# Fitting an antibody to the strand face of a DUF1653 protein

A surface that mixes aromatic rings with charged side chains poses a double problem: a binder must cover the rings closely while leaving each charge either a partner or access to water. The target here, a DUF1653 domain-containing protein from Alphaproteobacteria, presents such a surface across its strands and adjoining loops.

Target sequence: MGIEGRFLDRFHRLPNGYCLGRYQGRRWGVTKKAAKDERRFWLYAEELGGSDFVSLNLYRGSQGRFYLRPCEMAEAKVRRFVLGFHPEPHRIS

The binder is an antibody Fv with a heavy chain (HC) and a light chain (LC), each numbered sequentially rather than by an antibody convention.

Starting design: VH: QVQLVQSGAEVKKPGASVKVSCKAFGYTFTKHPIHWVRQAPGQGLEWVGWIKPSNGKTNYAQKFQGRVTMTRDTSISTAYMELSRLRSDDTAVYYCARKSISTHALDIWGQGTMVTVSS VL: DIQMTQSPSSVSASVGDRVTIACRASESIEIFVNWYQQRPGKAPQLLIYAASFLESGVPSRFSGSGSGTDFTLTINSLQPEDFATYYCQQLNSDPWTFGGGTKLEIK

Backbone model:
């Protein structure tokens, strides 16, 4: 399975709503939203205690193919984030 | 109530400069890029460039490099486009438009600012 | 730069007609095309984003389709307020580019 399969798997495993986690040794806050049609998805992530962020949309086309749209940043940046972000459970830690 | 309100019409002579303002209402100004698009009388839409209000980063169409400057003042939620060394073919309506971060389309447009360049 | 070729440049139609407007990109832009409506003397308004998604508040008689290089905007059961100019626009890469427009006129 190519990187697209891994990307989609990790993206869809993220909880809807806000979650905390770690990426490259730093704490990050991530918000994922899905529209009711399950064809439009948003992700916004910000580095806690820093200034870095990740922003993207994901669309499912009519033939079932997914299309990734970064928000004014490199596609590699958003893919690397989604593939490398490790959410912490929403329970207190 | 989300809207963009632009400064009024301008009449300029060739060689002059014009600065158009675009004030944002009803949303977090720094969250959305502002694009500038112009339309000469009777013509189609022509992309000029964008500015990210959060950090001031810009990207201009090659045609306007060296003549256009886009800036913003986040304290008053206002974007600006300045075009220098005006010539008659710069006569157009200049629009500012917000890029939606959810759709990536220009979902909110200003009313347009007519800039007329005549000798 | 990605060129967007829009056809026809104008079309005459009657209220109630079905109208289809085509837009072709010079290279693949996946689904990253938007459609705008511009009524005379007004700013453009967003109709369709990402090839096929209706913007909130846009009537369901508008639809978009396509992927890759070939895209269409369809208006079913044309209404008097639909007589306007329509633009496609690619956002796959900078610079953003618009099609030349299609003027929809009353027959």
């Amino acid at each position: 399975m190519g990187i697209e399969g891994r990307f989609l798997d990790r993206f869809h495993r993220l909880p809807n709503g806000y979650c905390l986690g770690r990426y490259q040794g730093r704490r990050w806050g991530v918000t994922k939203k899905a529209a009711k049609d399950e064809r439009r998805f948003w992700l916004y992530a910000e580095e806690l205690g820093g200034s870095d962020f990740v922003s993207l949309n994901l669309y499912r086309g009519s033939q079932g193919r997914f299309y990734l749209r970064p928000c004014e940043m490199a596609e590699a940046k958003v893919r690397r984030f989604v593939l490398g972000f490790h959410p912490e459970p929403h329970r207190i830690s | 109530q989300v809207q963009l309100v632009q400064s009024g019409a301008e009449v300029k002579k060739p060689g002059a400069s014009v600065k158009v303002s675009c004030k944002a209402f009803g949303y977090t100004f720094t969250k959305h890029p502002i694009h500038w698009v112009r339309q000469a009388p009777g013509q189609g839409l022509e992309w000029v460039g964008w500015i990210k209000p959060s950090n001031g980063k810009t990207n201009y169409a090659q045609k306007f490099q060296g003549r256009v400057t886009m800036t913003r003042d986040t304290s008053i939620s206002t974007a600006y486009m300045e075009l220098s060394r005006l010539r008659s073919d710069d006569t157009a309506v200049y629009y500012c438009a917000r890029k939606s971060i959810s759709t990536h389309a220009l979902d909110i447009w200003g009313q347009g600012t007519m800039v007329t360049v005549s000798s | 730069d990605i060129q967007m070729t829009q056809s026809p440049s104008s079309v005459s139609a009657s209220v109630g007609d079905r109208v289809t407007i085509a837009c072709r990109a010079s290279e693949s832009i996946e689904i990253f095309v938007n459609w705008y409506q511009q009524r005379p003397g007004k700013a453009p308004q967003l109709l369709i984003y990402a090839a096929s998604f209706l913007e909130s508040g846009v009537p369901s008689r508008f639809s978009g389709s396509g992927s890759g290089t070939d895209f269409t905007l369809t208006i079913n059961s044309l209404q008097p307020e639909d007589f306007a100019t329509y633009y496609c626009q690619q956002l796959n890469s900078d610079p953003w580019t618009f099609g030349g427009g299609t003027k929809l006129e009353i027959k």

All structures and binding effects described here are computed, so they are plausible estimates rather than measurements. Each trial modifies the current lead, the best design so far, and its substitutions carry forward only if they improve on it.

## Trial 1: LC F53Y + LC L91W

LC F53, in CDR-L2, rests against target R39, R40 and Y59, while LC L91, in CDR-L3, hydrogen-bonds through its backbone to target R69. Enlarging both is computed to be strongly unfavorable. The variant has no reliably predicted binding position, so its contacts cannot be read. The added hydroxyl or the bulky indole may crowd the interface.

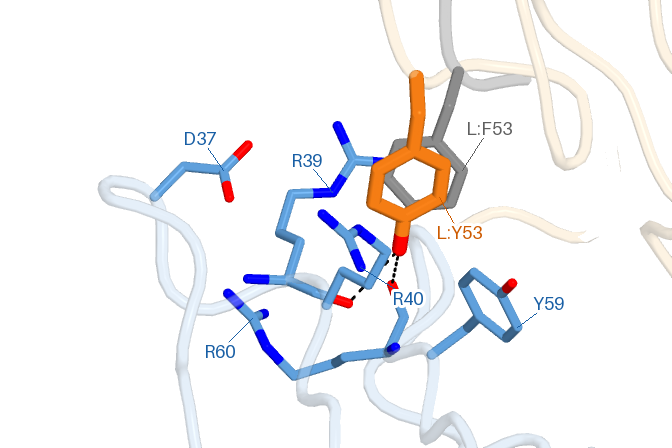
LC F53Y is shown with the old side chain in gray, the new one in orange and target D37, R39, R40, Y59 and R60 in blue. The close-ups each come from a single predicted structure, whose polar contacts are dashed; the discussion ignores those that don't recur across predictions.

## Trial 2: HC T103W + LC F53V

Tryptophan replaces HC T103, a CDR-H3 residue that only grazes target Y59, and valine replaces the LC F53 ring beside target R39, R40 and Y59. This pair is computed to be highly unfavorable, and no dependable complex emerges. Valine probably covers less surface than phenylalanine, although the extra bulk in CDR-H3 could also be responsible.

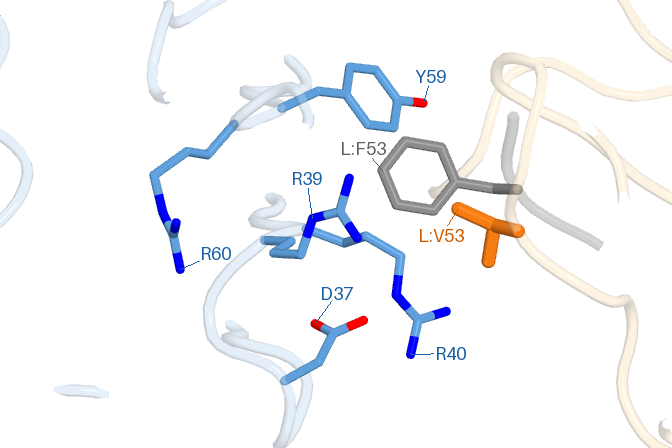
LC F53V is shown near target R39, R40 and Y59.

## Trial 3: LC F32M + LC F53T

LC F32, in CDR-L1, lies against target Y59, Y67 and R69, sharing target Y59 with LC F53. Replacing both rings is computed to be very unfavorable. The antibody's placement becomes uncertain. Flat rings generally stack well against tyrosine and arginine, a fit that flexible methionine and small, polar threonine may not reproduce.

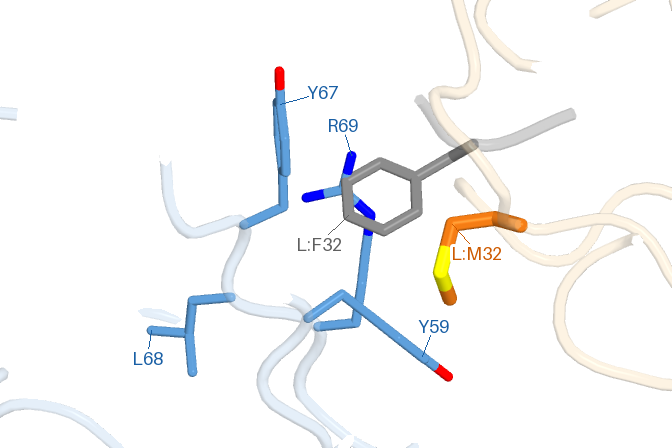
LC F32M appears with target Y59, Y67, L68 and R69.

## Trial 4: HC S102Y

In CDR-H3, HC S102 touches target W42 and uses its backbone to hydrogen-bond to target W42, N57 and Y59. Tyrosine here is computed to be roughly neutral, and the starting design remains the current lead.

HC Y102 keeps these contacts except the bond to target Y59, and HC K99 no longer sits close to the like-charged target R69. Because the hydrogen bonds come from the backbone, the side chain may have some freedom to vary.

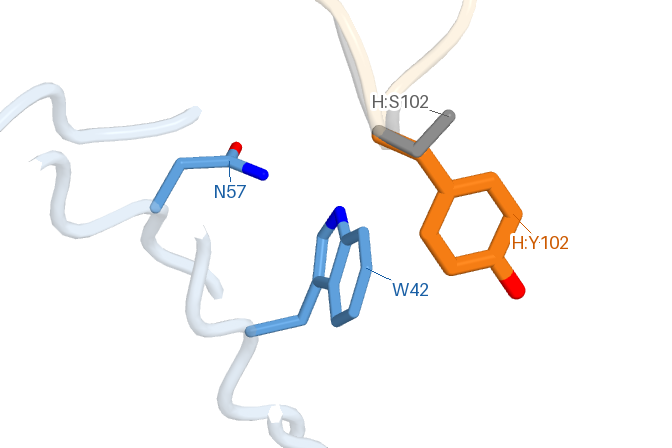
HC S102Y is shown beside target W42 and N57.

## Trial 5: LC I31M + LC Y49S

LC I31, in CDR-L1, contacts target Y59 and Y67. The framework residue LC Y49 lies against target R40 and Y59 and hydrogen-bonds to that arginine. Together the substitutions are computed to be unfavorable, with no trustworthy arrangement to inspect. Serine is probably too short to replace the tyrosine's contacts, but the methionine may contribute too.

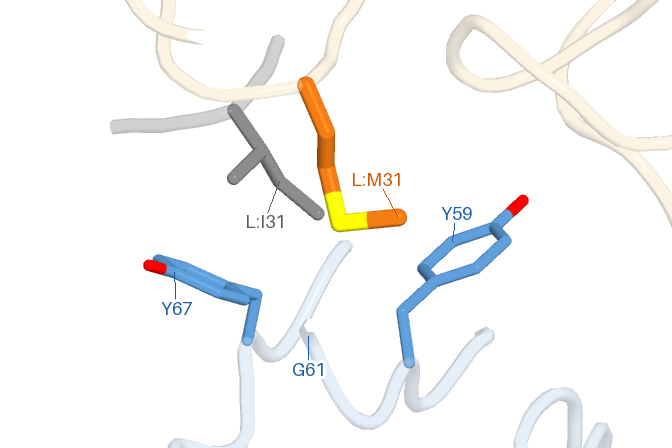
LC I31M appears near target Y59, G61 and Y67.

## Trial 6: HC P33A + LC S52E

HC P33, in CDR-H1, only brushes target E72, and LC S52, in CDR-L2, scarcely reaches target R39. The combination is computed to be favorable and becomes the current lead.

LC E52 forms a salt bridge with target R39 and a hydrogen bond to the backbone of target S62, while HC A33 remains in marginal contact with target E72. The new charge pair is the likelier explanation, though neither substitution is tested alone.

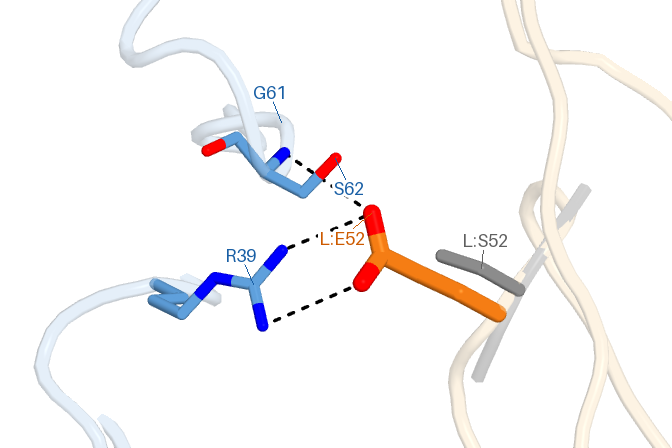
LC S52E is shown with target R39, G61 and S62.

## Trial 7: LC I31E + LC E52Y

LC I31 sits against target Y59 and Y67, and LC E52 engages target R39 and S62. The computed effect of changing both is strongly unfavorable. No binding geometry can be assigned with confidence. Tyrosine cannot preserve the salt bridge, and glutamate may be costly to strip of water beside the target's rings.

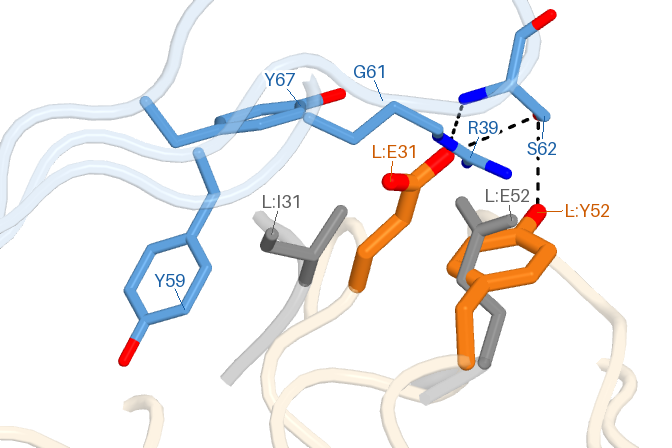
LC I31E + LC E52Y are shown among target R39, Y59, S62 and Y67.

## Trial 8: HC S102I + LC F53I

In the current lead, the HC S102 backbone bonds to target N57 and Y59, and LC F53 still covers target R39, R40 and Y59. Isoleucine at both positions is computed to be highly unfavorable, and the complex is left poorly defined. Since HC position 102 tolerates tyrosine, the missing LC ring is the stronger suspect, although branching could also strain CDR-H3.

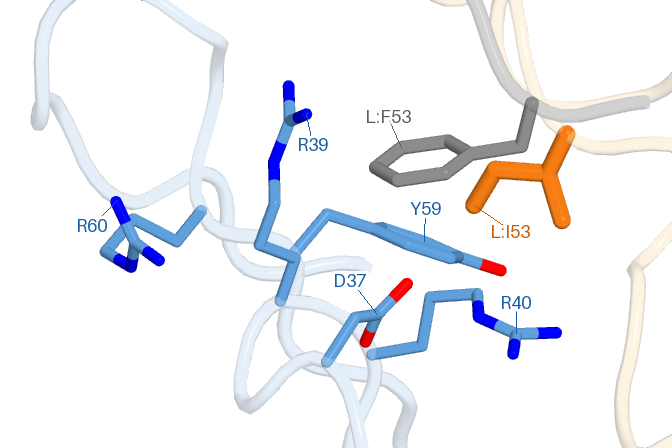
LC F53I appears beside target R39, R40 and Y59.

## Trial 9: HC H104S

HC H104, in CDR-H3, hydrogen-bonds to target N57 and presses against target N57, R69 and C71. Serine in its place is computed to be strongly favorable and joins the current lead.

HC S104 keeps the hydrogen bond while giving up the packing. Elsewhere, HC K31 now meets target Y44, HC A33 meets target E72 and HC K52 meets target F53. HC K99 is also no longer close to target R69. Histidine may have acted as a wedge, with the smaller serine letting the heavy chain settle closer.

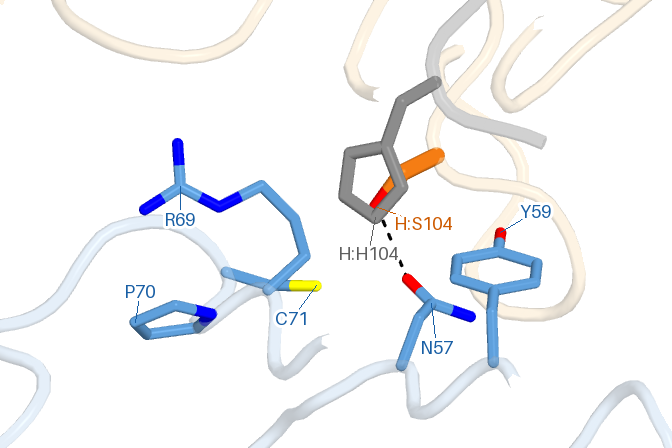
HC H104S is shown with target N57, R69 and C71.

## Trial 10: LC F53I

The LC F53 ring, which contacts target R39, R40 and Y59, is now exchanged for isoleucine with no accompanying change. The substitution is computed to be strongly unfavorable.

LC I53 hardly reaches target R39 and Y59. HC S102 and HC T103 gain contacts with target R40, but HC I101 loses target W42. Hydrophobicity alone thus seems insufficient here, and the reach and flat face of phenylalanine probably matter. This substitution could also account for trial 8.

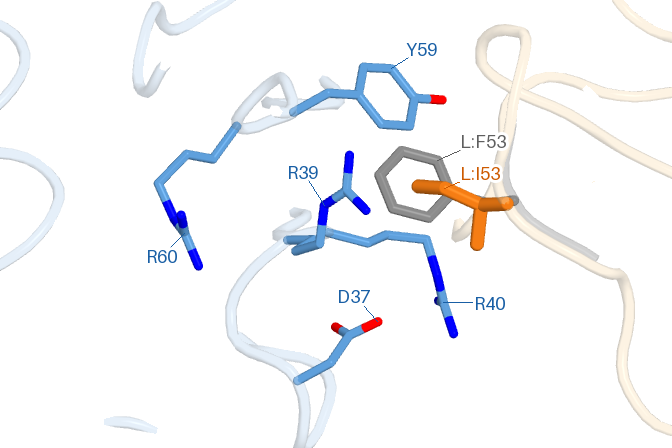
LC F53I is shown among target D37, R39, R40, Y59 and R60.

## Trial 11: LC L91Y

LC L91 now both lies against target R69 and bonds to it through the backbone. A tyrosine at this position is computed to be unfavorable. LC Y91 retains both interactions, so the local contacts do not explain the result. HC I101 does lose contact with target Y44, which may mean that added bulk disturbs CDR-H3.

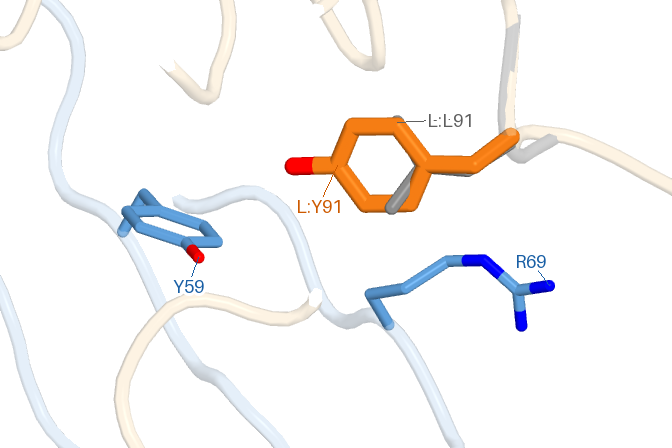
LC L91Y appears with target Y59 and R69.

## Trial 12: HC T30W + LC I31Y

HC T30, in CDR-H1, skims target Y44, while LC I31 rests on target Y59 and Y67. Introducing aromatic residues at both sites is computed to be unfavorable.

HC W30 only grazes target Y44 and E46. LC Y31 keeps target Y67, trades target Y59 for G61 and bonds to the backbone of target S62. Meanwhile, HC K31 and HC I101 lose target Y44, and LC E30 loses its salt bridge with target R65. The larger residues seem to displace more useful contacts than they create.

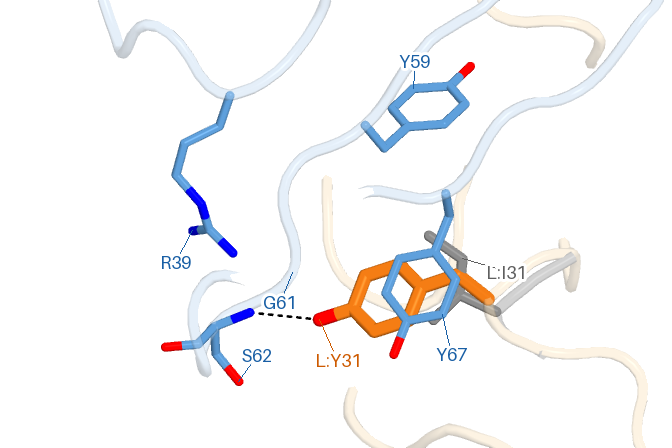
LC I31Y is shown near target Y59, G61, S62 and Y67.

## Trial 13: HC K52A + HC S54K

Both positions lie in CDR-H2. HC K52 contacts target F53 and forms a salt bridge with target E72, whereas HC S54 has only a glancing contact with target F53. Relocating the positive charge is computed to be favorable, and both substitutions enter the current lead.

HC A52 gives up the salt bridge but still touches target F53 and E72. HC K54 pairs with target E46 and lies along target S51 and F53. In addition, HC N55 reaches target F53 and HC K99 reaches target C71. The lost bridge may be affordable because HC K99 already pairs with target E72.

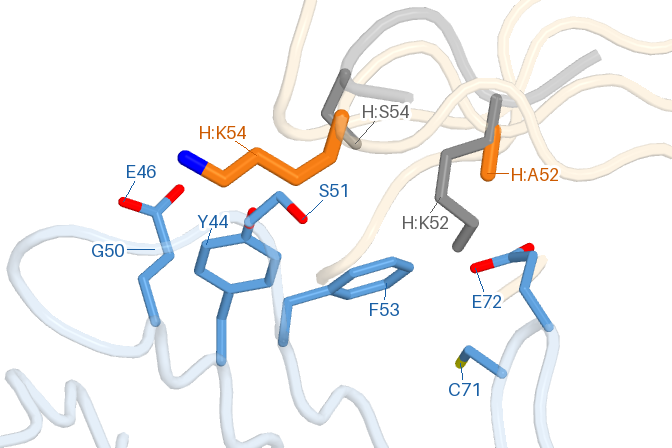
HC K52A + HC S54K are shown with target E46, S51, F53 and E72.

## Trial 14: HC A52Y

The small HC A52 fits against target F53 and E72. Expanding it to tyrosine is computed to be unfavorable. HC Y52 keeps target F53 but loses target E72, and both HC K54 and HC N55 come away from target F53. The rigid ring probably holds its neighbors off the surface.

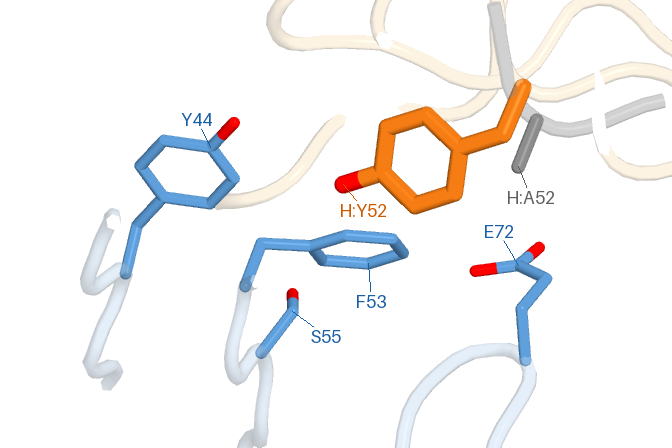
HC A52Y appears near target Y44, F53, S55 and E72.

## Trial 15: HC N55Y

HC N55, also in CDR-H2, leans on target F53. With tyrosine here, the computed change is unfavorable. HC Y55 contacts target S51 and F53 and bonds to the backbone of target S51, but HC K54 loses its packing against target E46, S51 and F53. The tyrosine appears to compete with the lysine for the same patch.

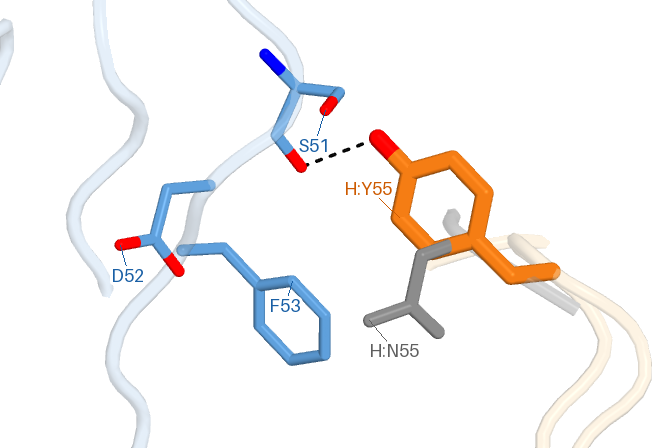
HC N55Y is shown beside target S51, D52 and F53.

## Trial 16: HC N55Q + LC F32W

HC N55 touches target F53, and LC F32 spans target Y59, Y67, L68 and R69. Their larger relatives are computed to make little difference and are not retained.

HC Q55 keeps target F53 and adds a bond to the backbone of target S51. LC W32 covers the same residues as phenylalanine, while HC K99 loses target C71. Preserving amide and aromatic character probably preserves the fit, although opposing effects could cancel.

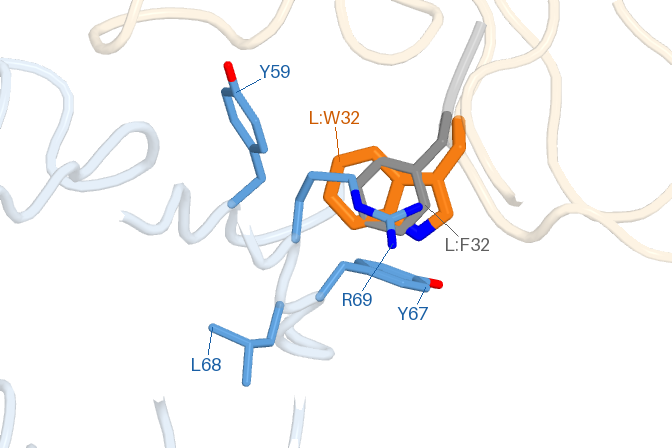
LC F32W appears with target Y59, Y67, L68 and R69.

## Trial 17: HC K54R + LC I29V

HC K54 forms a salt bridge with target E46 and contacts target S51 and F53. LC I29, in CDR-L1, has no persistent target contact. The pair is computed to be about neutral, leaving the current lead unchanged.

HC R54 keeps the lysine's interactions and adds hydrogen bonds to the backbone of target E47, G50, S51 and D52, while LC V29 stays out of steady contact. The extra bonds may merely replace bonds to water.

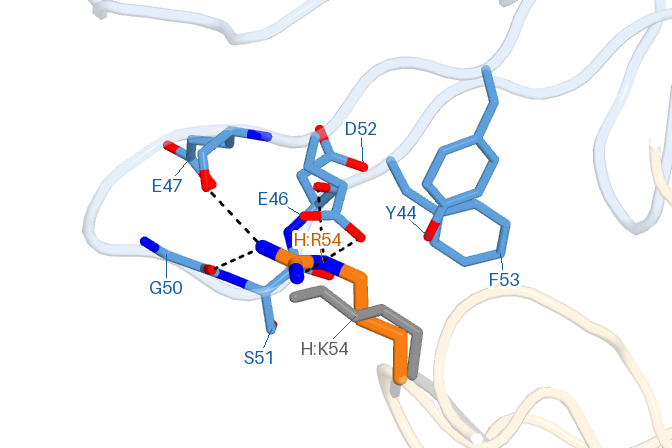
HC K54R is shown with target E46, E47, G50, S51, D52 and F53.

## HC P33A + HC K52A + HC S54K + HC H104S + LC S52E

The best design overall is that of trial 13, which is computed to be far more favorable than the start and has a confidently predicted interface.

Final design: VH: QVQLVQSGAEVKKPGASVKVSCKAFGYTFTKHAIHWVRQAPGQGLEWVGWIAPKNGKTNYAQKFQGRVTMTRDTSISTAYMELSRLRSDDTAVYYCARKSISTSALDIWGQGTMVTVSS VL: DIQMTQSPSSVSASVGDRVTIACRASESIEIFVNWYQQRPGKAPQLLIYAAEFLESGVPSRFSGSGSGTDFTLTINSLQPEDFATYYCQQLNSDPWTFGGGTKLEIK

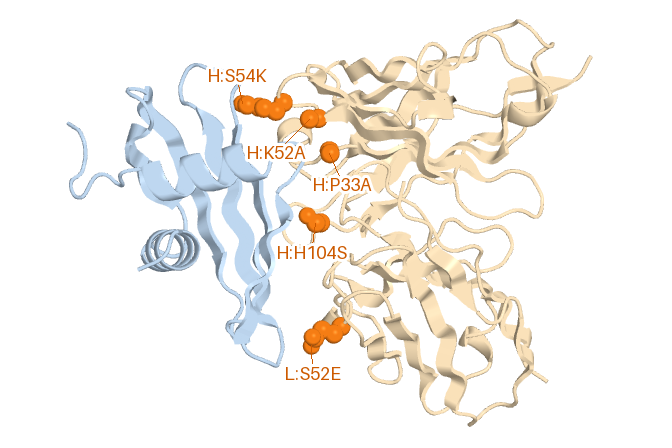
The final complex is shown with the target in pale blue, the binder in pale orange and side chains that differ from the start as orange spheres.

## What this target wants from a binder

The predictions favor aromatic and nonpolar cover around target Y59, Y67 and the nearby arginines, supplied by LC I31, F32, Y49 and F53. The evidence is clearest for phenylalanine at LC position 53, since the others change only in paired substitutions.

Near target N57, they favor a small hydrogen-bonding residue at HC position 104, alongside backbone bonds from CDR-H3. Around this center they favor complementary charges: LC E52 with target R39, LC E30 with target R65, HC K99 with target E72, and lysine or arginine at HC position 54 with target E46.

The predictions argue against trading the LC F53 ring for a branched side chain, and against tyrosine at HC positions 52 and 55 or LC position 91. On this surface, a larger residue should be judged by the contacts its neighbors lose as well as those it gains.